The target is the core-binding (CB) domain-containing protein from Faecalitalea cylindroides.

Target sequence: MAIYSRMHNGKKQWQYRTYYKAIDGSRKQKNSKWFDTKKEAVLEESVFIQRKKDEPYCNLTFKEVCDLWMEQNYRRLKPTTCYTKKVYINMLSPFHDIKIENIKSVDVDTFFESKKSKS

Starting minibinder: DEAFRRARSFLRDFEATSDVSDSVRSIARRILRRMREIRREIRRAGGDEDDSERLERQPLYQEALLLMDIFAFYRRRRRRRREEEE

Co-folded model of the target and the binder:
């Protein structure tokens, strides 16, 4: 976003301040440490932005999304409801290690077929 | 039948969004179809009990509901981030 400078003990230093999208989808600001050169601050901003663009969407497993869902909801839910939700998350274990973007409808069909123990 | 209203609302949201992948849309339809099958089986078993209470006690029904909730949660987060990039 922007590069700021300061004088500290007679030396000029540079800091980047930039906005990024957090994993929860909210807009957050990063204020870096103070660097000794402007070039270093610019380079480190580029690295940070690229890392944040790469993190949040395409690499989450189903279990990681479940954990985020529980984290967002546990404050609103009674403890017994939280326990029950954890039980059902555990029953979805065939999905746990699959990246959620990669889950296909056939995986869902296989899951429900494996649960058939009915008349 | 609050759970069915929630599931239909999620499917409606998926169908209304032009960038929802066909895979996610297909998954939502499969889950809803299975929920309907479970409800049909409960109704065939009969009795005077409230169908909603019997359905809510079914573990597979609760697993299907949770699966839908997780995909809906994931989809909302992707949708929000893309809107912010515009």

All structures and binding effects here are computed estimates that experiments would need to confirm.

The binder's Leu67 nestles against target Phe62, Leu92, Phe95 and Val108, while Glu84 and Glu85 hardly engage. Where does Leu67Arg/Glu84Gln/Glu85Leu stand relative to the starting design? Far behind in predicted binding, with no reliable bound structure. Forcing a charge into a hydrophobic pocket is the likeliest cause.

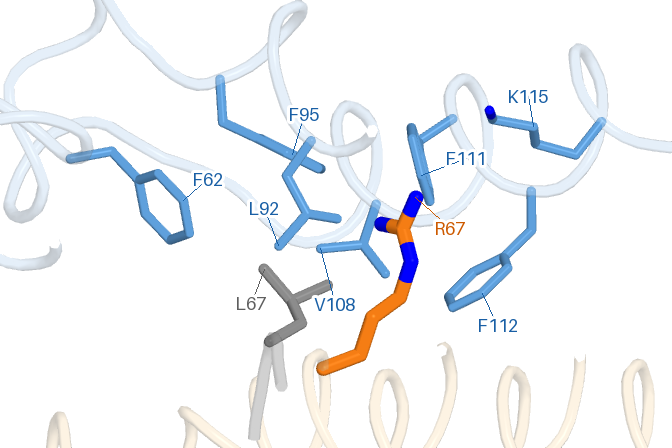
Leu67Arg overlaid on the earlier pose, with the old side chain gray, the new orange, and target residues including Phe62, Leu92 and Phe95 blue. Each close-up shows one of several predicted models, with close polar atoms joined by dashes; some don't hold up in repeat predictions, and the text doesn't count them.

Binder Ser23 and Arg81 hydrogen-bond to the target's backbone, Leu66 touches its Trp69, Tyr88, Ile89 and Leu92, and Phe71 its Ile100 and Ile103. How would Ser23Tyr/Leu66Thr/Phe71Tyr/Arg81Lys fare against the start? It is predicted to bind worse. Both tyrosines and Lys81 make backbone hydrogen bonds, but Thr66 loses target Trp69 and Ile89, and Tyr71 loses Ile103. Polar contacts apparently cannot replace that packing.

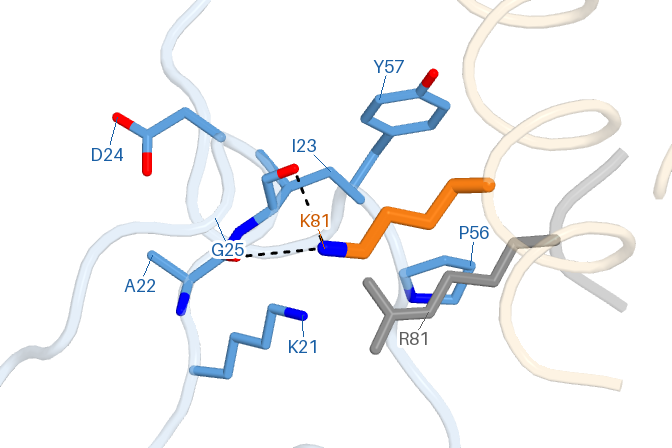
Arg81Lys near target Ala22, Ile23 and Tyr57.

What does Arg30Leu/Leu66Phe/Phe71Ser do to binding, given that it alters the same two hydrophobic residues and Arg30's salt bridge to target Asp109? Predicted binding falls sharply. No dependable complex emerges, so the lost bridge, crowding at 66 and a cavity at 71 all remain possible causes.

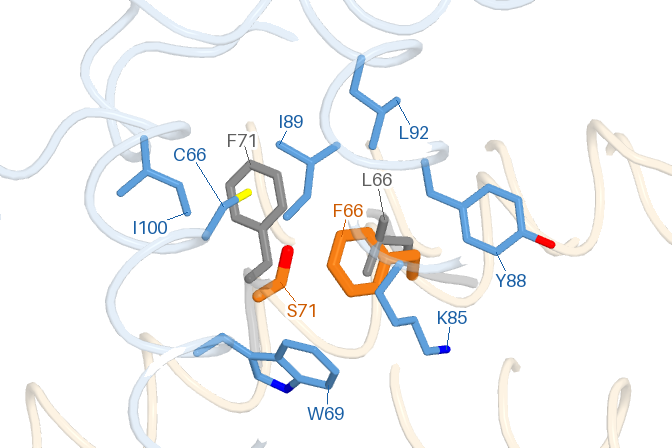
Leu66Phe/Phe71Ser amid target Trp69, Tyr88, Leu92 and Ile100.

Binder Phe73 covers target Val65, Leu68, Trp69 and Gln72, whereas Arg80 and Glu85 are peripheral. True or false: Phe73Glu/Arg80Leu/Glu85Arg changes binding very little? True, as modelled, and the start is retained. Glu73 still touches target Val65 and Trp69, and Arg85 bonds to the backbone of target Lys53. Either the ring is dispensable or new contacts offset its loss.

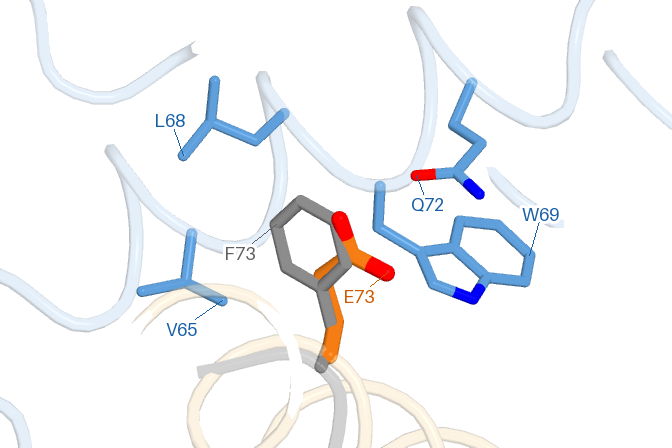
Phe73Glu beside target Val65, Leu68, Trp69 and Gln72.

Binder Glu63 pairs with target Lys115, and Tyr74 contacts target Tyr57, Val65, Ile100 and Glu101. Where does Arg30Leu/Glu63Lys/Phe73Leu/Tyr74Arg place against the start? Far behind, by prediction, with its placement uncertain. Removing salt bridges at 30 and 63 while setting lysine beside Lys115 probably spoils the charge match.

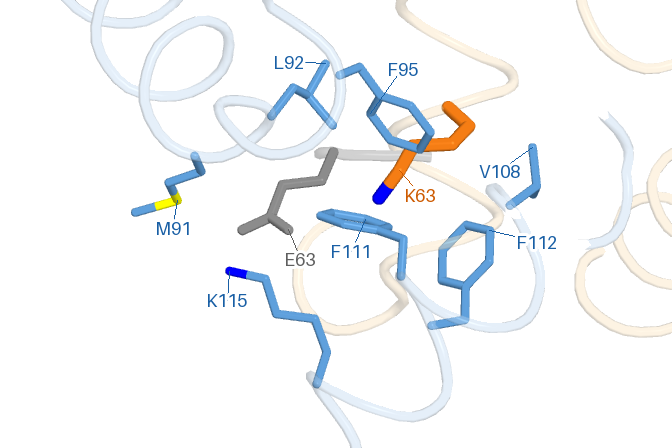
Glu63Lys superimposed on the earlier pose, near target Met91, Phe112 and Lys115.

Binder Asp69 grazes target Trp69, and Glu84 target Lys21. How would Asp69Phe/Phe71Gln/Phe73Leu/Glu84Gln fare, replacing both interface phenylalanines as well? Much worse binding is expected, and no trustworthy complex forms. Polar glutamine at 71 may suit target Ile100 and Ile103 poorly, though that swap is not isolated.

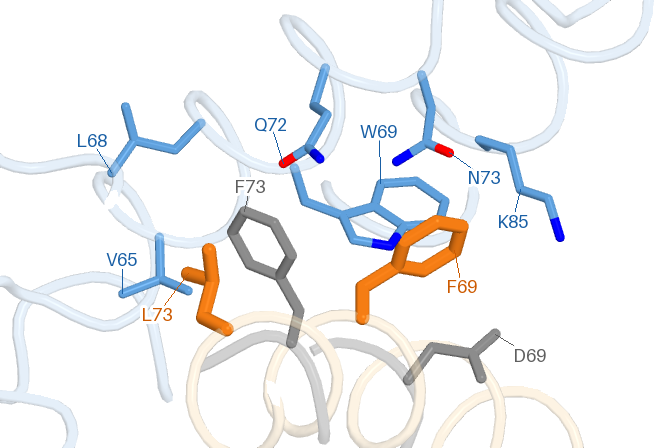
Asp69Phe/Phe73Leu around target Leu68, Trp69, Gln72 and Lys85.

Binder Leu60 rests on target Phe112 and Lys115, while Arg78 touches target Tyr57 and pairs with Glu101. What follows from Leu60Ile/Phe73Lys/Arg78Ala? Reduced predicted binding. Ile60 keeps its partners, but Ala78 loses contact, and Lys73 gives up target Val65 and Leu68 while bonding to Gln72. Lost packing and the missing salt bridge may both contribute.

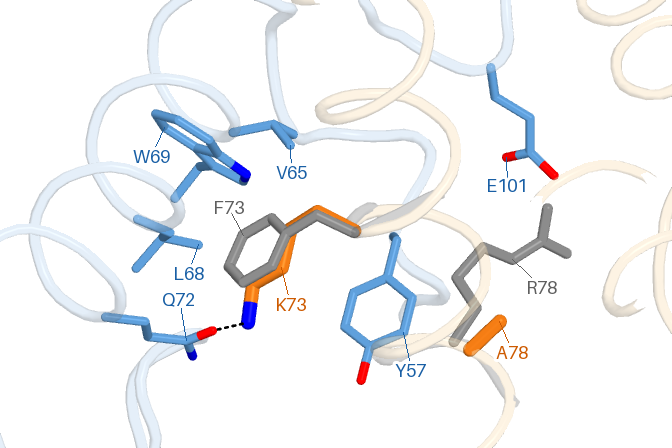
Phe73Lys/Arg78Ala with target Tyr57, Trp69, Gln72 and Glu101.

Binder Gln62 leans on target Tyr88, near the hydrophobic patch holding Leu66 and Leu67. True or false: Gln62Met/Leu66Ile/Leu67Lys/Arg81Lys makes little difference? False; computed binding deteriorates greatly, leaving no credible pose. Again, a buried charge at 67 is the leading suspect.

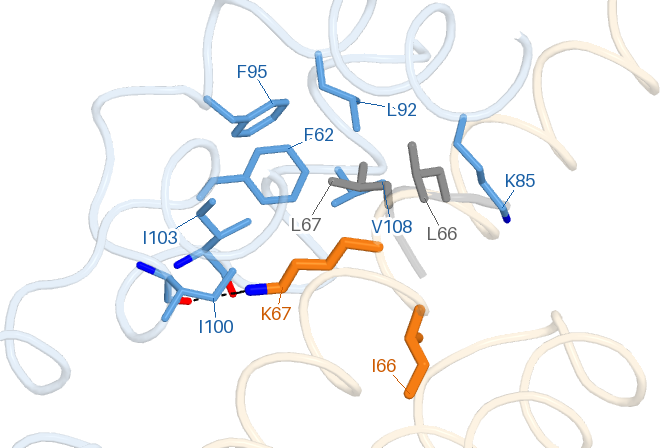
Leu66Ile/Leu67Lys among target Phe62, Leu92, Phe95 and Val108.

Binder Ile70 fits against target Phe62, Val65, Cys66 and Trp69. Where does Glu63Asp/Ile70Pro/Arg78Trp, which also alters salt-bridging residues, stand against the start? Far behind in the prediction, without a settled binding mode. Proline plausibly distorts the main contact helix.

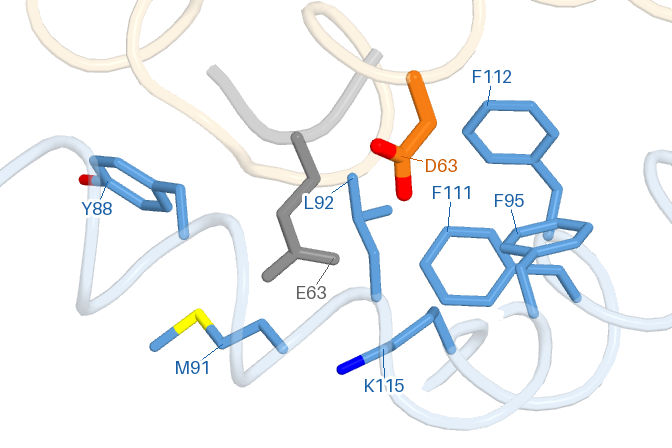
Glu63Asp laid over the earlier pose, beside target Tyr88, Met91 and Lys115.

Were the binder to carry Gln62Leu/Glu63Asp/Ile70Ser/Arg81Lys, changing residues that touch target Tyr88, Lys115, Phe62 and Tyr57 respectively, how would it fare? Far worse, the calculation suggests, and its position is unresolved. Serine may leave the hydrophobic site unfilled, and aspartate may fall short of Lys115.

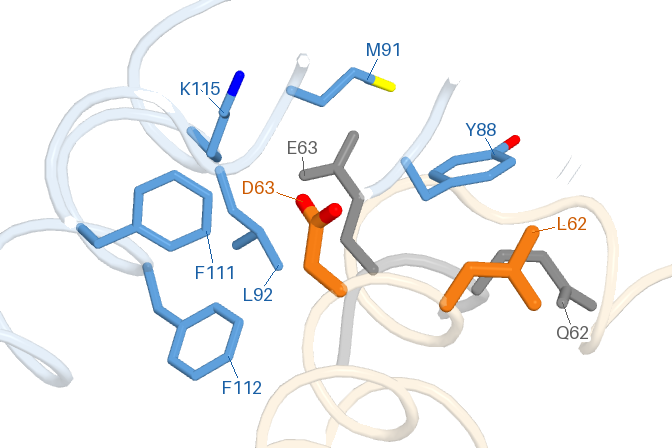
Gln62Leu/Glu63Asp near target Tyr88, Met91 and Lys115.

Binder Ile27 lies on target Ile103, Lys104, Ser105 and Val108; Glu41 has no steady partner. What is the consequence of Ile27Trp/Glu41Gln/Ile70Glu? Greatly reduced predicted binding, with no reliable complex. A charge at hydrophobic position 70 is probably costly, and tryptophan may crowd 27.

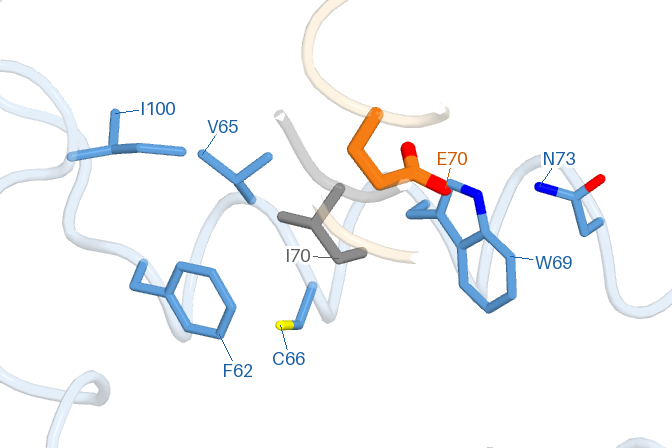
Ile70Glu mapped onto the earlier pose, among target Phe62, Val65, Cys66 and Trp69.

Binder Tyr74 hydrogen-bonds to target Glu101 and the Tyr57 backbone, while Glu56 and Glu85 lack steady contacts. True or false: Ile27Val/Glu56His/Tyr74Glu/Glu85Arg leaves binding much the same? False; predicted binding improves, and this mutant becomes the best design so far. Val27 keeps target Lys104 and Val108, Glu74 keeps Val65 and Ile100, His56 stays free, and Arg85 brushes target Asp54. These sparser contacts do not explain the gain.

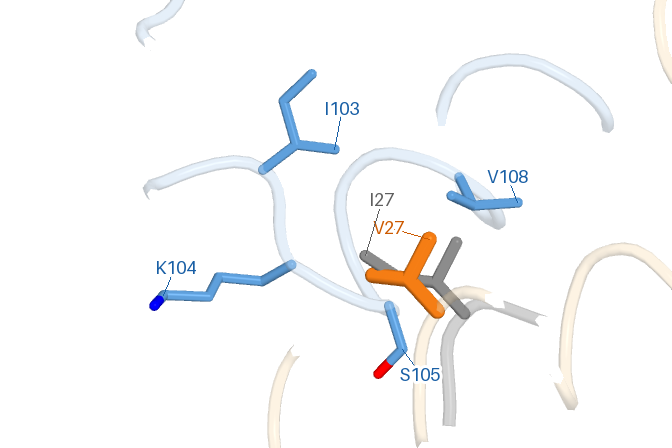
Ile27Val against target Ile103, Lys104, Ser105 and Val108.

Binder Ala64 sits against target Phe112. Where does Ala64Asn/Phe71Leu/Phe73Leu, which also trims both interface rings, stand relative to the best design so far? Far behind in modelled binding. Asn64 only grazes Phe112, Leu71 loses target Ile103, and Leu73 loses Gln72. Poorer hydrophobic fit at 64 and 71 seems the likeliest reason.

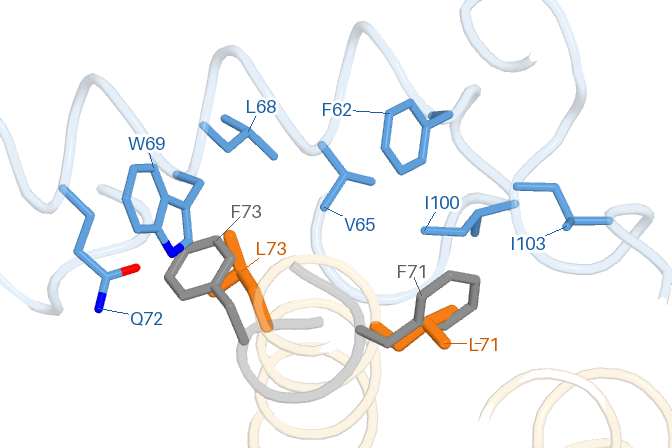
Phe71Leu/Phe73Leu with target Trp69, Gln72, Ile100 and Ile103.

Binder Arg34 touches target Phe112, close to the like-charged Lys116. How would Arg34Tyr/Phe73Ile/Glu74Tyr/Arg85Glu fare? Worse than the best design so far, by prediction. Tyr34 hydrogen-bonds to target Asp109 and Glu113, and Tyr74 regains Glu101, but Ile73 holds only Trp69. Thinner packing there, or reverting 74 and 85, may outweigh the added bonds.

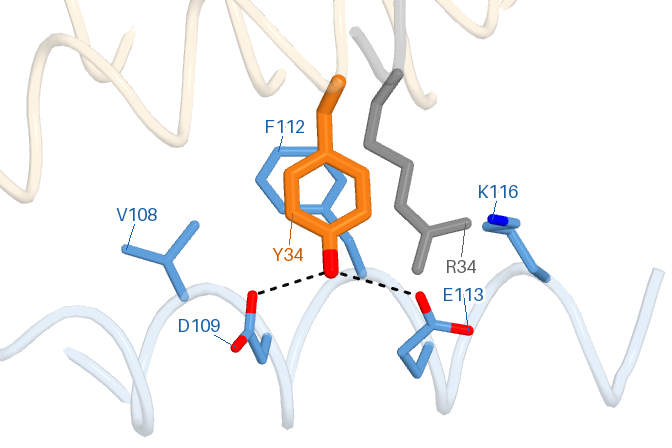
Arg34Tyr beside target Asp109, Phe112, Glu113 and Lys116.

Binder Ile38 and Arg57 make no lasting contact, and Arg81 rests on target Tyr57. What does Ile38Phe/Arg57Phe/Arg81Ile do? It enhances predicted binding, and all three swaps are carried forward. Phe38 reaches target Phe112 and Lys116, Ile81 keeps Tyr57, and Phe57 stays unengaged. Binder Glu37 and His56 also gain polar contacts with Lys116. The larger ring at 38 plausibly extends the interface, though its share is not isolated.

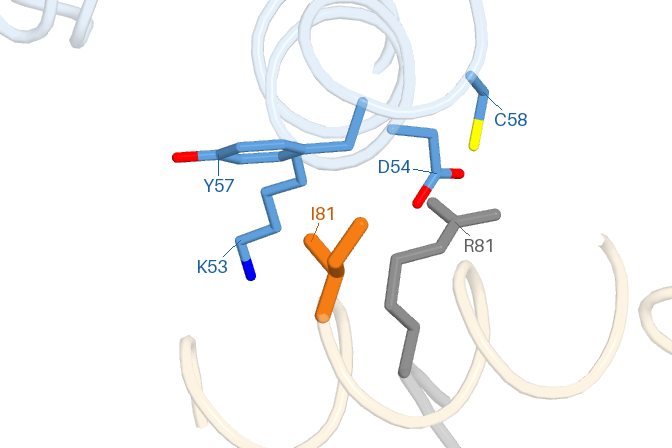
Arg81Ile near target Lys53, Asp54, Tyr57 and Cys58.

Binder Val27 now touches target Lys104, with Phe73 still on its patch and Ile81 on Tyr57. True or false: Val27Thr/Phe73Leu/Ile81Arg changes binding very little? True in the prediction, so the best design so far stands. Thr27 and Arg81 add backbone hydrogen bonds, and Leu73 retains target Val65, Leu68 and Trp69. The new bonds may merely balance small packing losses.

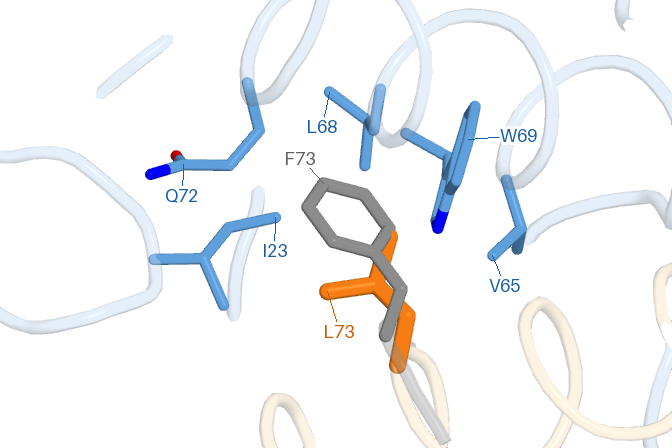
Phe73Leu beside target Val65, Leu68, Trp69 and Gln72.

Binder Ser23 now hydrogen-bonds to target Lys104, while Leu66 and Phe73 both touch target Trp69. Where does Ser23Gln/Leu66Met/Phe73His stand? Far behind the best design so far in computed binding. Gln23 loses the bond, Met66 keeps leucine's partners and adds target Lys85, and His73 bonds to target Gln72 but loses Val65. Binder Arg34 also loses a salt bridge to Asp109. These changes may add up, but only partly explain so large a drop.

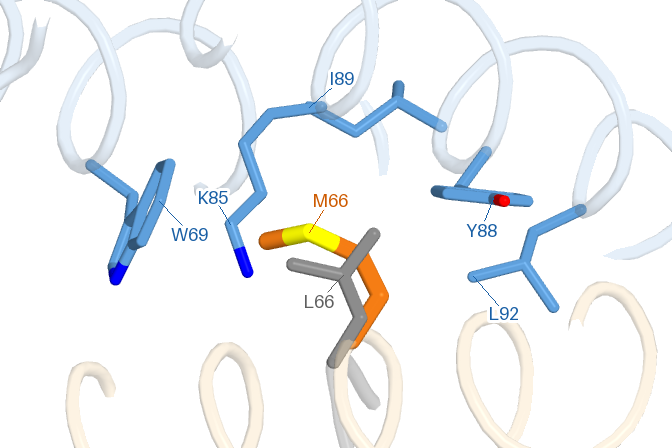
Leu66Met among target Trp69, Lys85, Tyr88, Ile89 and Leu92.

The best design overall carries Ile27Val/Ile38Phe/Glu56His/Arg57Phe/Tyr74Glu/Arg81Ile/Glu85Arg. It is predicted to bind far better than the start, with a confidently modelled interface.

Final sequence: DEAFRRARSFLRDFEATSDVSDSVRSVARRILRRMREFRREIRRAGGDEDDSERLHFQPLYQEALLLMDIFAFERRRRRRIREERE

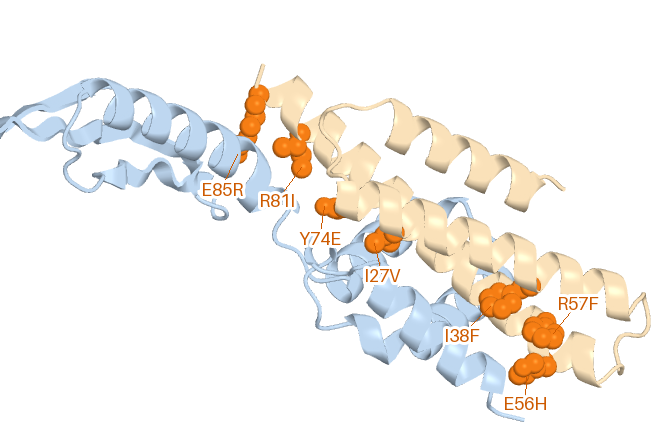
The final complex, with the target pale blue, the binder pale orange and side chains differing from the start as orange spheres.

The predictions favor a hydrophobic stripe on the binder's third helix: Ala64 against target Phe112, Leu66 and Leu67 around target Leu92, Ile70 against target Phe62 and Trp69, and Phe71 across target Ile100 and Ile103. Around it, they favor keeping binder Arg30, Glu63 and Arg78 paired with target Asp109, Lys115 and Glu101 respectively. An aromatic residue at 38 and glutamate at 74 accompany predicted gains, while position 73 can accept glutamate or leucine in some combinations. Because the swaps come in groups, these individual preferences are inferences. The clearest things to avoid are charge at 67, polar residues or proline at 70, and smaller or more polar side chains at 71, even when extra hydrogen bonds are on offer.